The nanobody covered a surface of a Pseudomonas DUF1652 domain-containing protein formed by two helical stretches and an adjoining loop, where hydrophobic side chains lay among polar and basic ones. Every structure was a model, and each effect on binding was predicted by evaluating the modelled interface, with nothing measured.

Target sequence: MFLSALELRNIIESSFLPKRCQCTLSPDLSMTIKVYSDRKTDHLDLMVTGINAKHLNGCREINDLIAELRVDMQNKAEVQTLHPDRKAL

Starting nanobody: QVQLQESGGGLVQPGGSLRLSCAASGSTSGILNMGWYRQAPGKQRELVAAIDDDGDSGYADSVKGRFTISRDNAKNTVYLQMNSLKPEDTAVYYCTAFDLSSLHLYWGQGTQVTVSS

The two are predicted to dock like this:
């Protein structure tokens, strides 16, 4: 069973509620995730670019990604100004 | 699996209050957030409020200051206190829970809220 780009995006965005999350997926399956500090402001708690979505085809892989992003968000709440592209794995 | 049990809907006059409840049961240890969506006749479903496992909450602009989401200490039940209700708040309200282990957003059956003058 395959997840569509829309389904993958919805899963990731819903996992960060109540925070606003913008997940975009490019045609080359490179994914960008922005998590905002609340629903009104443009302050980011997390920005990760260049995520390789080619291997996000199973529950374990997606679960591991979300868990990693949540840890990164907690760690980056104090250091979010300088490293938007350093989390591209 | 997660099951959601909603209660507290009903008919109320403008300016009145209602409190919605939603109890989650089943495999609840993986729930990252819970919330409320609503859908009025002829409209798309919209997020009303959500609260995460750290207790942080967020609201749609249309309900800020009037609605409050909260949860009890057990983390398995959320409430939506709706004050100063307006006719435009009339909708079916759906409880949701996002579960990380299944990667699924669970939905309750919905409870009708009607605000009529």
């Amino acid at each position: 069973m395959f997840l569509s780009a829309l389904e993958l995006r919805n899963i990731i965005e819903s996992s960060f509620l109540p925070k606003r999350c913008q997940c975009t997926l490019s045609p080359d399956l490179s994914m960008t995730i922005k998590v905002y500090s609340d629903r009104k402001t443009d302050h980011l708690d997390l920005m990760v670019t260049g995520i390789n979505a080619k291997h996000l085809n199973g529950c374990r892989e997606i679960n591991d990604l979300i868990a990693e992003l949540r840890v990164d968000m907690q760690n980056k709440a104090e250091v979010q100004t300088l490293h938007p592209d350093r989390k591209a794995l | 699996q997660v099951q959601l049990q909603e209660s507290g809907g009903g008919l109320v006059q403008p300016g009145g209050s209602l409190r919605l409840s939603c109890a989650a049961s089943g495999s609840t240890s993986g729930i990252l957030n819970m919330g409320w969506y609503r859908q009025a006749p002829g409209k798309q479903r919209e997020l009303v409020a959500a609260i995460d496992d750290d207790g942080d909450s967020g609201y749609a602009d249309s309900v800020k200051g009037r609605f409050t989401i909260s949860r009890d200490n057990a983390k398995n039940t959320v409430y939506l206190q709706m004050n100063s209700l307006k006719p435009e708040d009339t909708a079916v309200y759906y409880c949701t829970a996002f579960d990380l282990s299944s990667l699924h957003l669970y939905w309750g059956q919905g409870t009708q809220v009607t605000v009529s003058s």

Numbering runs sequentially along each chain, without an antibody scheme. All mutations were in the binder, and each step was built on, and compared with, the best design so far, the incumbent.

## Step 1: CDR2 and CDR3

D56->F with L100->D was predicted to impair binding. In CDR3, L100 had packed against target N63 and I66 and made a backbone hydrogen bond to N63. Aspartate kept none of this, and binder L32 lost target R70. F56 only grazed target P18, so the damage probably arose at position 100.

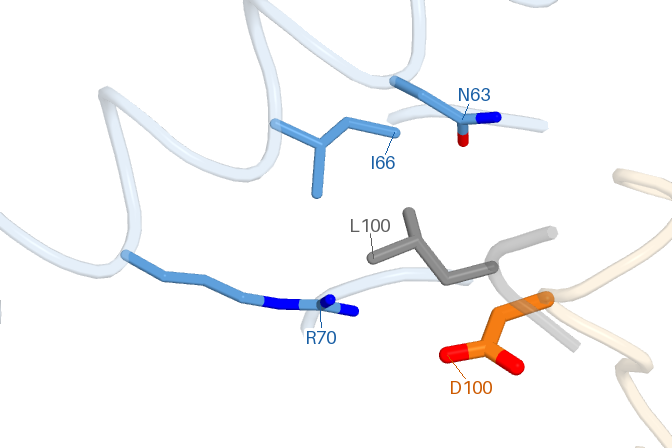
L100->D beside target N63, I66 and R70, with the old side chain gray, the new one orange and target residues blue. Dashes in these pictures mark polar contacts in a single prediction; the discussion ignores those that don't recur across predictions.

## Step 2: neighbours in CDR2

Computed binding went up with D56->F and S57->T, and this design became the incumbent. Where aspartate had only brushed target P18, F56 now rested on P18 and K19, plausibly because an aromatic ring suits proline and the aliphatic part of lysine. T57 remained marginal, although its contribution was not isolated.

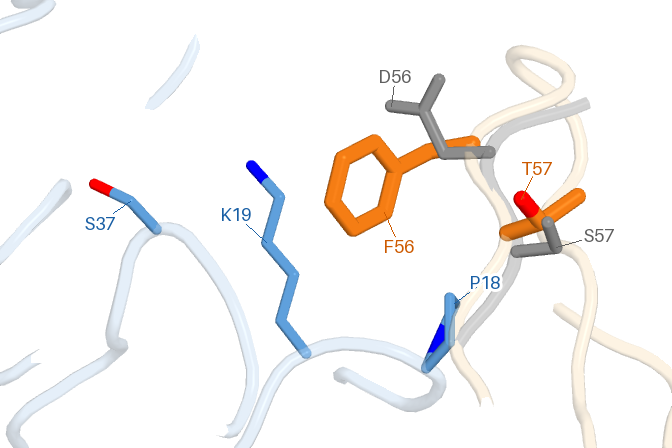
D56->F and S57->T near target P18, K19 and S37.

## Step 3: CDR1 and CDR2

N33->Q and F56->Y sent computed binding sharply down, and no reliable pose emerged. In CDR1, N33 had hydrogen-bonded to the backbone of target S14, S15 and L17. A longer amide may not fit that geometry, but the tyrosine could also have been responsible.

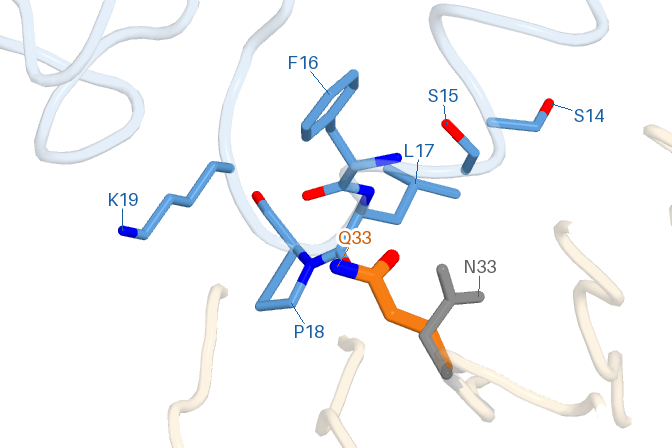
N33->Q, overlaid on the earlier pose, with target S14 to K19.

## Step 4: positions 57 and 98

T57->I and F98->M left computed binding about level, so the incumbent stayed. F98 had lain across target I11, S14 and S15, whereas methionine kept only S14. Binder L32 gained contact with S15, perhaps compensating, and position 57 stayed peripheral.

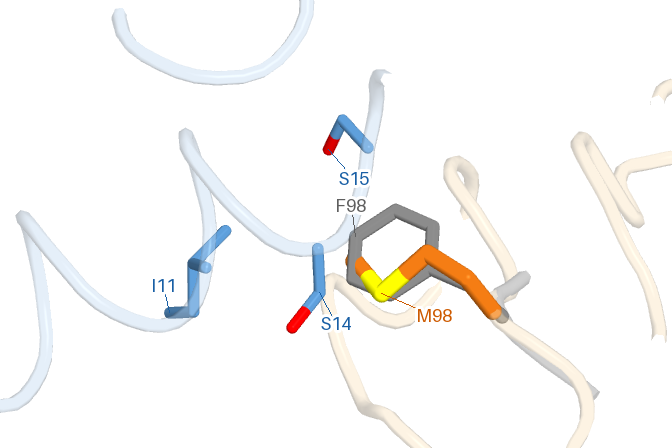
F98->M beside target I11, S14 and S15.

## Step 5: CDR2 and the length of CDR3

Together, I51->M, S101->R, H104->K and L105->M were predicted to improve binding, and all were carried forward. The contacts offered little explanation. M51 and R101 stayed at the fringe, K104 had no stable partner, M105 added a faint touch on target L17, and binder L32 gained target S15.

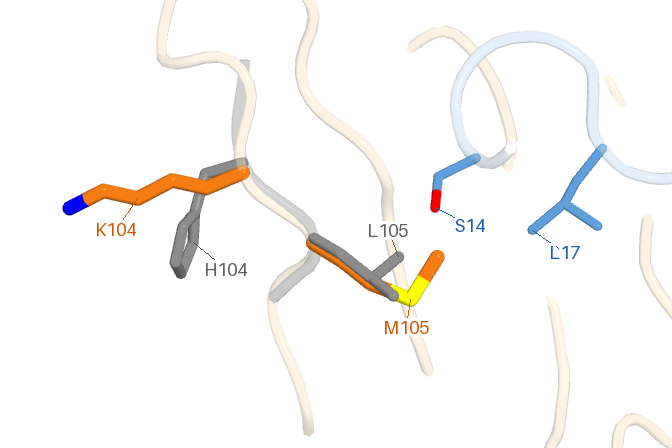
L105->M and H104->K near target S14 and L17.

## Step 6: positions 30 and 103

With G30->S and L103->V, computed binding went up, giving a new incumbent. Leucine had packed on target I11, C59 and I62; valine gave up I11 and gained N63, while binder L32 lost target S15. The compact side chain may have seated better against the helix, although S30, which made no lasting contact, could have acted indirectly.

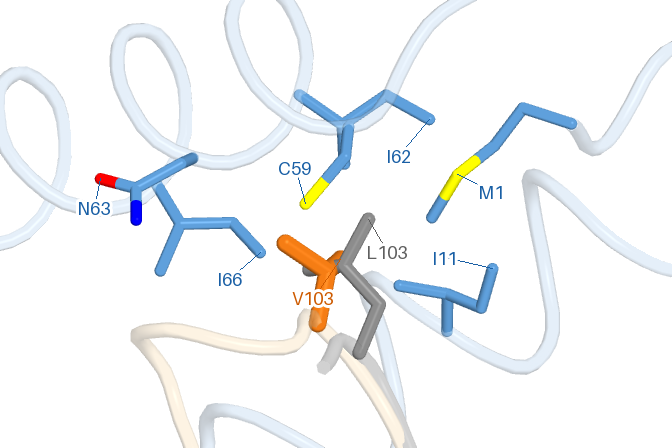
L103->V among target I11, C59, I62, N63 and I66.

## Step 7: reversions and position 100

The set F56->D, L100->S, R101->S and V103->L was predicted to impair binding. S100 preserved the backbone hydrogen bond to target N63 but lost the packing on N63 and I66, and D56 gave up that on target P18 and K19. These losses apparently outweighed the renewed contact of L103 with target I11.

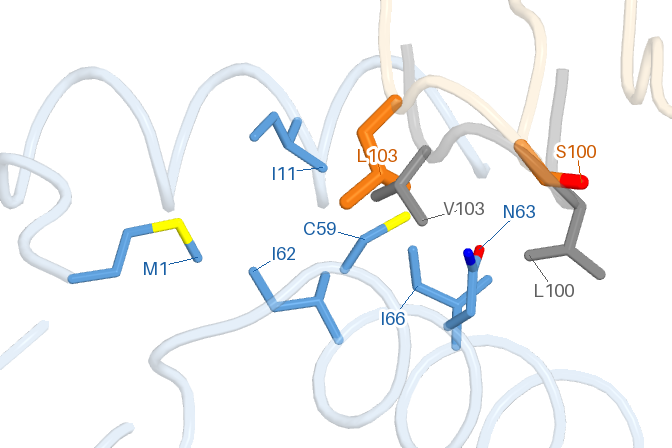
V103->L and L100->S near target I11, C59, I62, N63 and I66.

## Step 8: all three CDRs

Computed binding fell steeply under L32->D, N33->F, G58->T and V103->N, which yielded no dependable pose. Phenylalanine cannot reproduce the side-chain hydrogen bonds of N33, and polar groups replaced the hydrocarbon that had met target R70 at position 32 and target C59 and I62 at position 103. Any of these might have contributed.

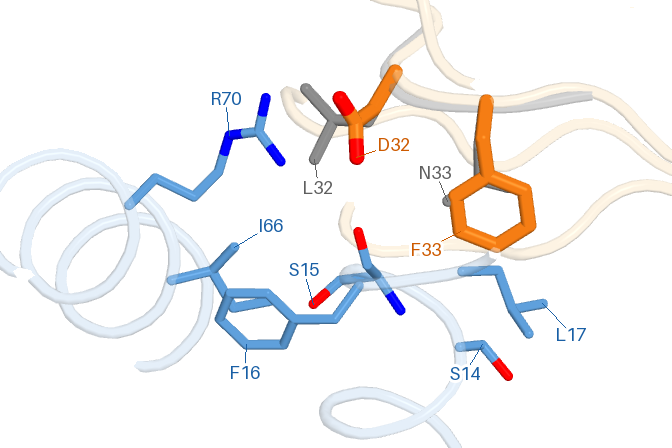
N33->F and L32->D, overlaid on the earlier pose, with target S14 to L17, I66 and R70.

## Step 9: pairs in CDR2 and CDR3

F56->D, G58->D, L100->A and M105->L were predicted to impair binding severely. D58 formed a salt bridge with target R39, but the packing of F56 on the target loop disappeared, and A100 scarcely reached target N63. The new ion pair seemed a poor exchange for those nonpolar contacts.

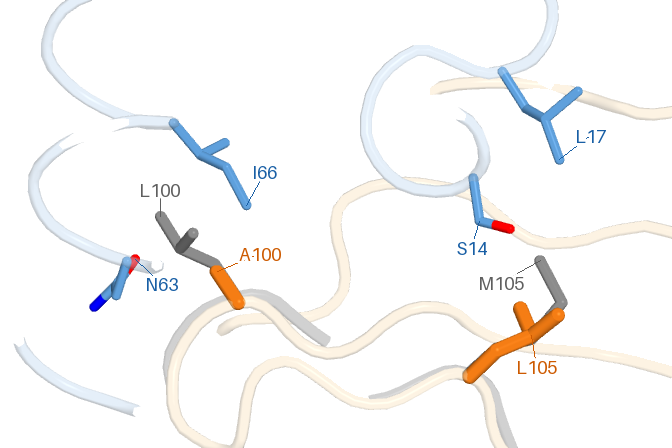
L100->A and M105->L near target S14, L17, N63 and I66.

## Step 10: positions 32, 59, 100 and 102

Combining L32->D, Y59->L, L100->F and S102->E drove computed binding far down. D32 made a salt bridge with target R70, and L59 and E102 stayed marginal. F100 kept the backbone bond to target N63 without leucine's packing, suggesting that hydrophobicity alone was insufficient there. Binder F56 also lost target P18 and K19, and binder N33 its bond to target S15.

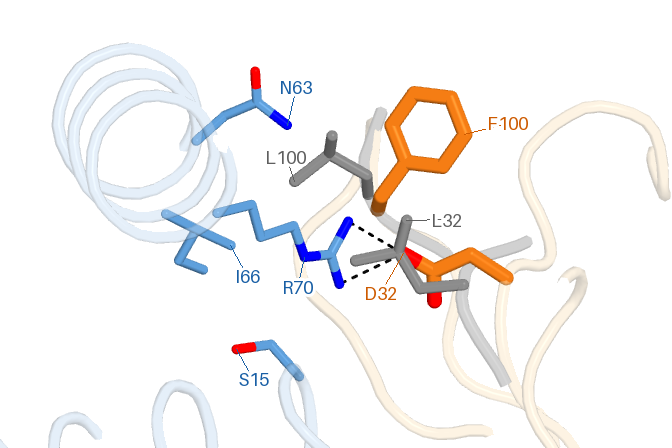
L100->F and L32->D beside target S15, N63, I66 and R70.

## Step 11: CDR1 and CDR3

Computed binding went down with L32->E and L100->N. Both engaged target R70, the glutamate through packing and a salt bridge, the asparagine through a hydrogen bond. However, position 100 let go of target N63 and I66. Polar bonds on an exposed surface compete with water, which may explain why they failed to compensate.

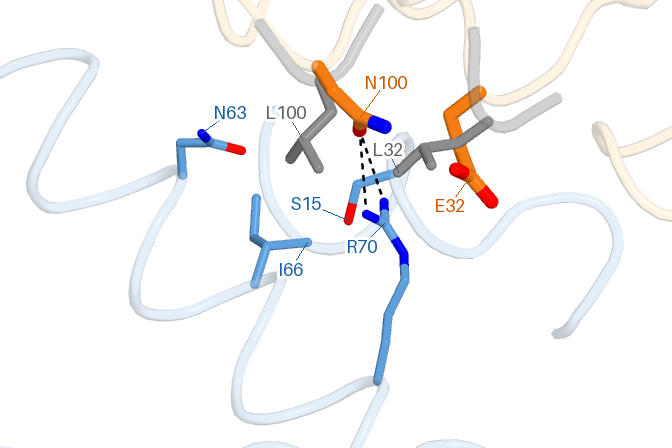
L100->N and L32->E beside target S15, N63, I66 and R70.

## Step 12: neighbours in CDR3

S102->K and V103->F were predicted to impair binding greatly. K102 found no steady partner. F103 added target I11 to valine's contacts, but binder L100 lost its hold on target N63 and binder N33 its bond to target S15. The bulky ring may have pushed these anchors out of place.

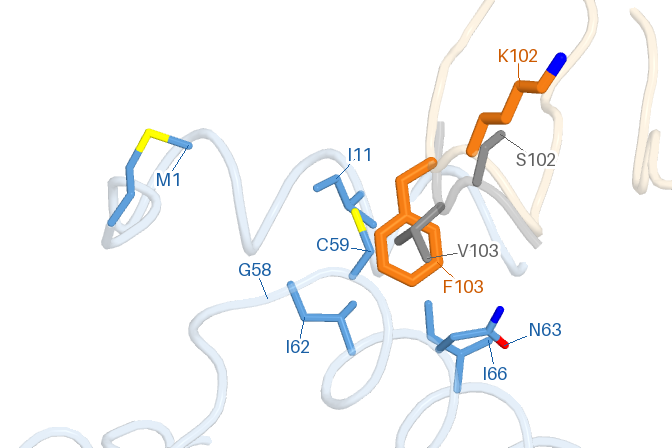
V103->F and S102->K near target I11, C59, I62, N63 and I66.

## Step 13: positions 98 and 102

F98->Y with S102->G brought computed binding down. Tyrosine retained the ring's packing and added a hydrogen bond to the backbone of target I11, while glycine, like serine, only skimmed target C59. The contacts did not explain the decline; the cost of burying a hydroxyl or loosening the loop was a possible cause.

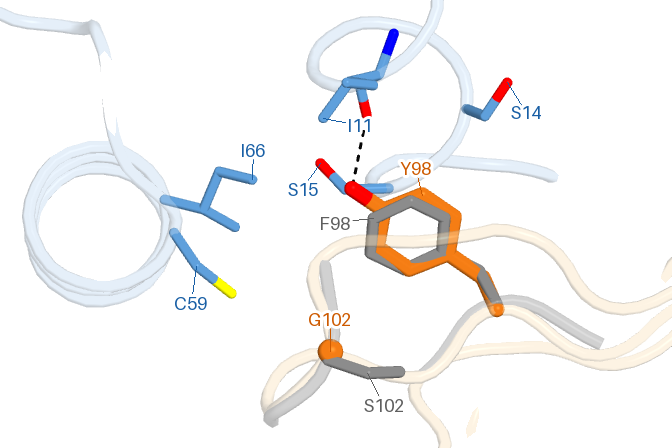
F98->Y and S102->G near target I11, S14, S15 and C59.

## Step 14: positions 52 and 100

After D52->L and L100->V, computed binding dropped heavily and the complex could not be placed with confidence. D52 had rested against target P18, and the shorter valine might not span target N63 and I66 as leucine had. The two effects could not be separated.

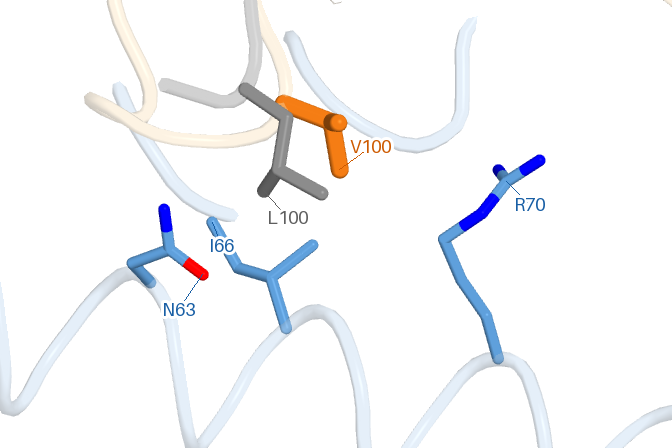
L100->V, overlaid on the earlier pose, with target N63, I66 and R70.

## Step 15: positions 32 and 98

A large fall in computed binding followed L32->G and F98->L, again without a trustworthy pose. Glycine removed the side chain that had leaned on target R70, and leucine replaced the ring over target I11, S14 and S15. Since methionine had been tolerated at 98 in step 4, the glycine or the combination was suspect.

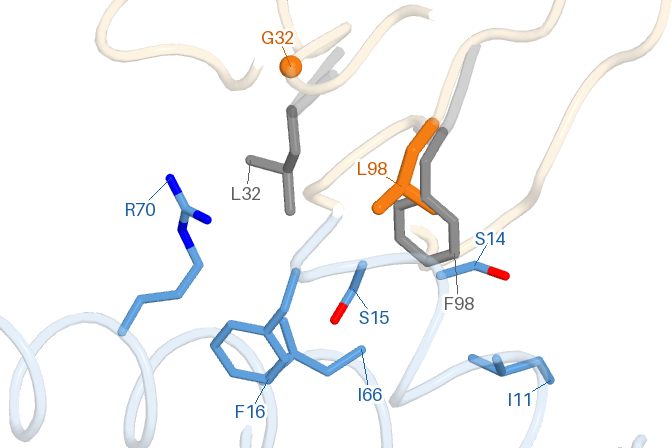
F98->L and L32->G, overlaid on the earlier pose, with target I11, S14, S15 and R70.

## Step 16: across the CDRs

L32->I, G58->R, L100->E and V103->A were predicted to impair binding. I32 added target S15, and R58 hydrogen-bonded to the backbone of target P18, but binder F56 lost P18 and K19. E100 merely skirted the target helix, and A103 no longer packed on target N63. The forfeited packing probably mattered more than the additions.

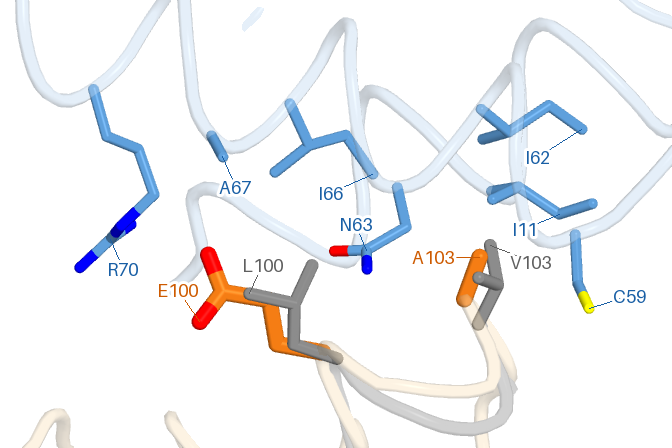
V103->A and L100->E near target C59, I62, N63, I66 and R70.

## What the predictions favored

The step 6 design was the best overall, with a confidently modelled interface and computed binding far above the start. It carried G30->S, I51->M, D56->F, S57->T, S101->R, H104->K, L103->V and L105->M.

Final nanobody: QVQLQESGGGLVQPGGSLRLSCAASGSTSSILNMGWYRQAPGKQRELVAAMDDDGFTGYADSVKGRFTISRDNAKNTVYLQMNSLKPEDTAVYYCTAFDLRSVKMYWGQGTQVTVSS

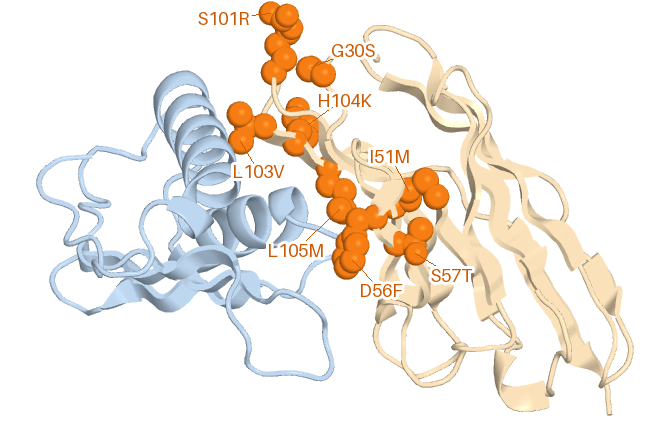
The final complex, with the target pale blue, the binder pale orange and side chains differing from the start as orange spheres.

The predictions favored close nonpolar packing around a small polar anchor, binder N33, bonded to the backbone of target S14, S15 and L17. On the helices, they favored leucine at 100 against target N63 and I66, a compact valine at 103 against target C59, I62 and N63, and leucine at 32 against target R70. Position 98 suited phenylalanine over target I11, S14 and S15, with methionine tolerated. On the target loop, P18 and K19 suited an aromatic ring at binder 56, while binder A50 and D52 flanked P18 and framework Y37 and L47 covered target L17.

Every design that replaced N33 or L100 was predicted to bind less well, although these mutations never came alone. The predictions likewise argued against a bulky ring at 103, and against trading established packing for salt bridges to target R39 or R70.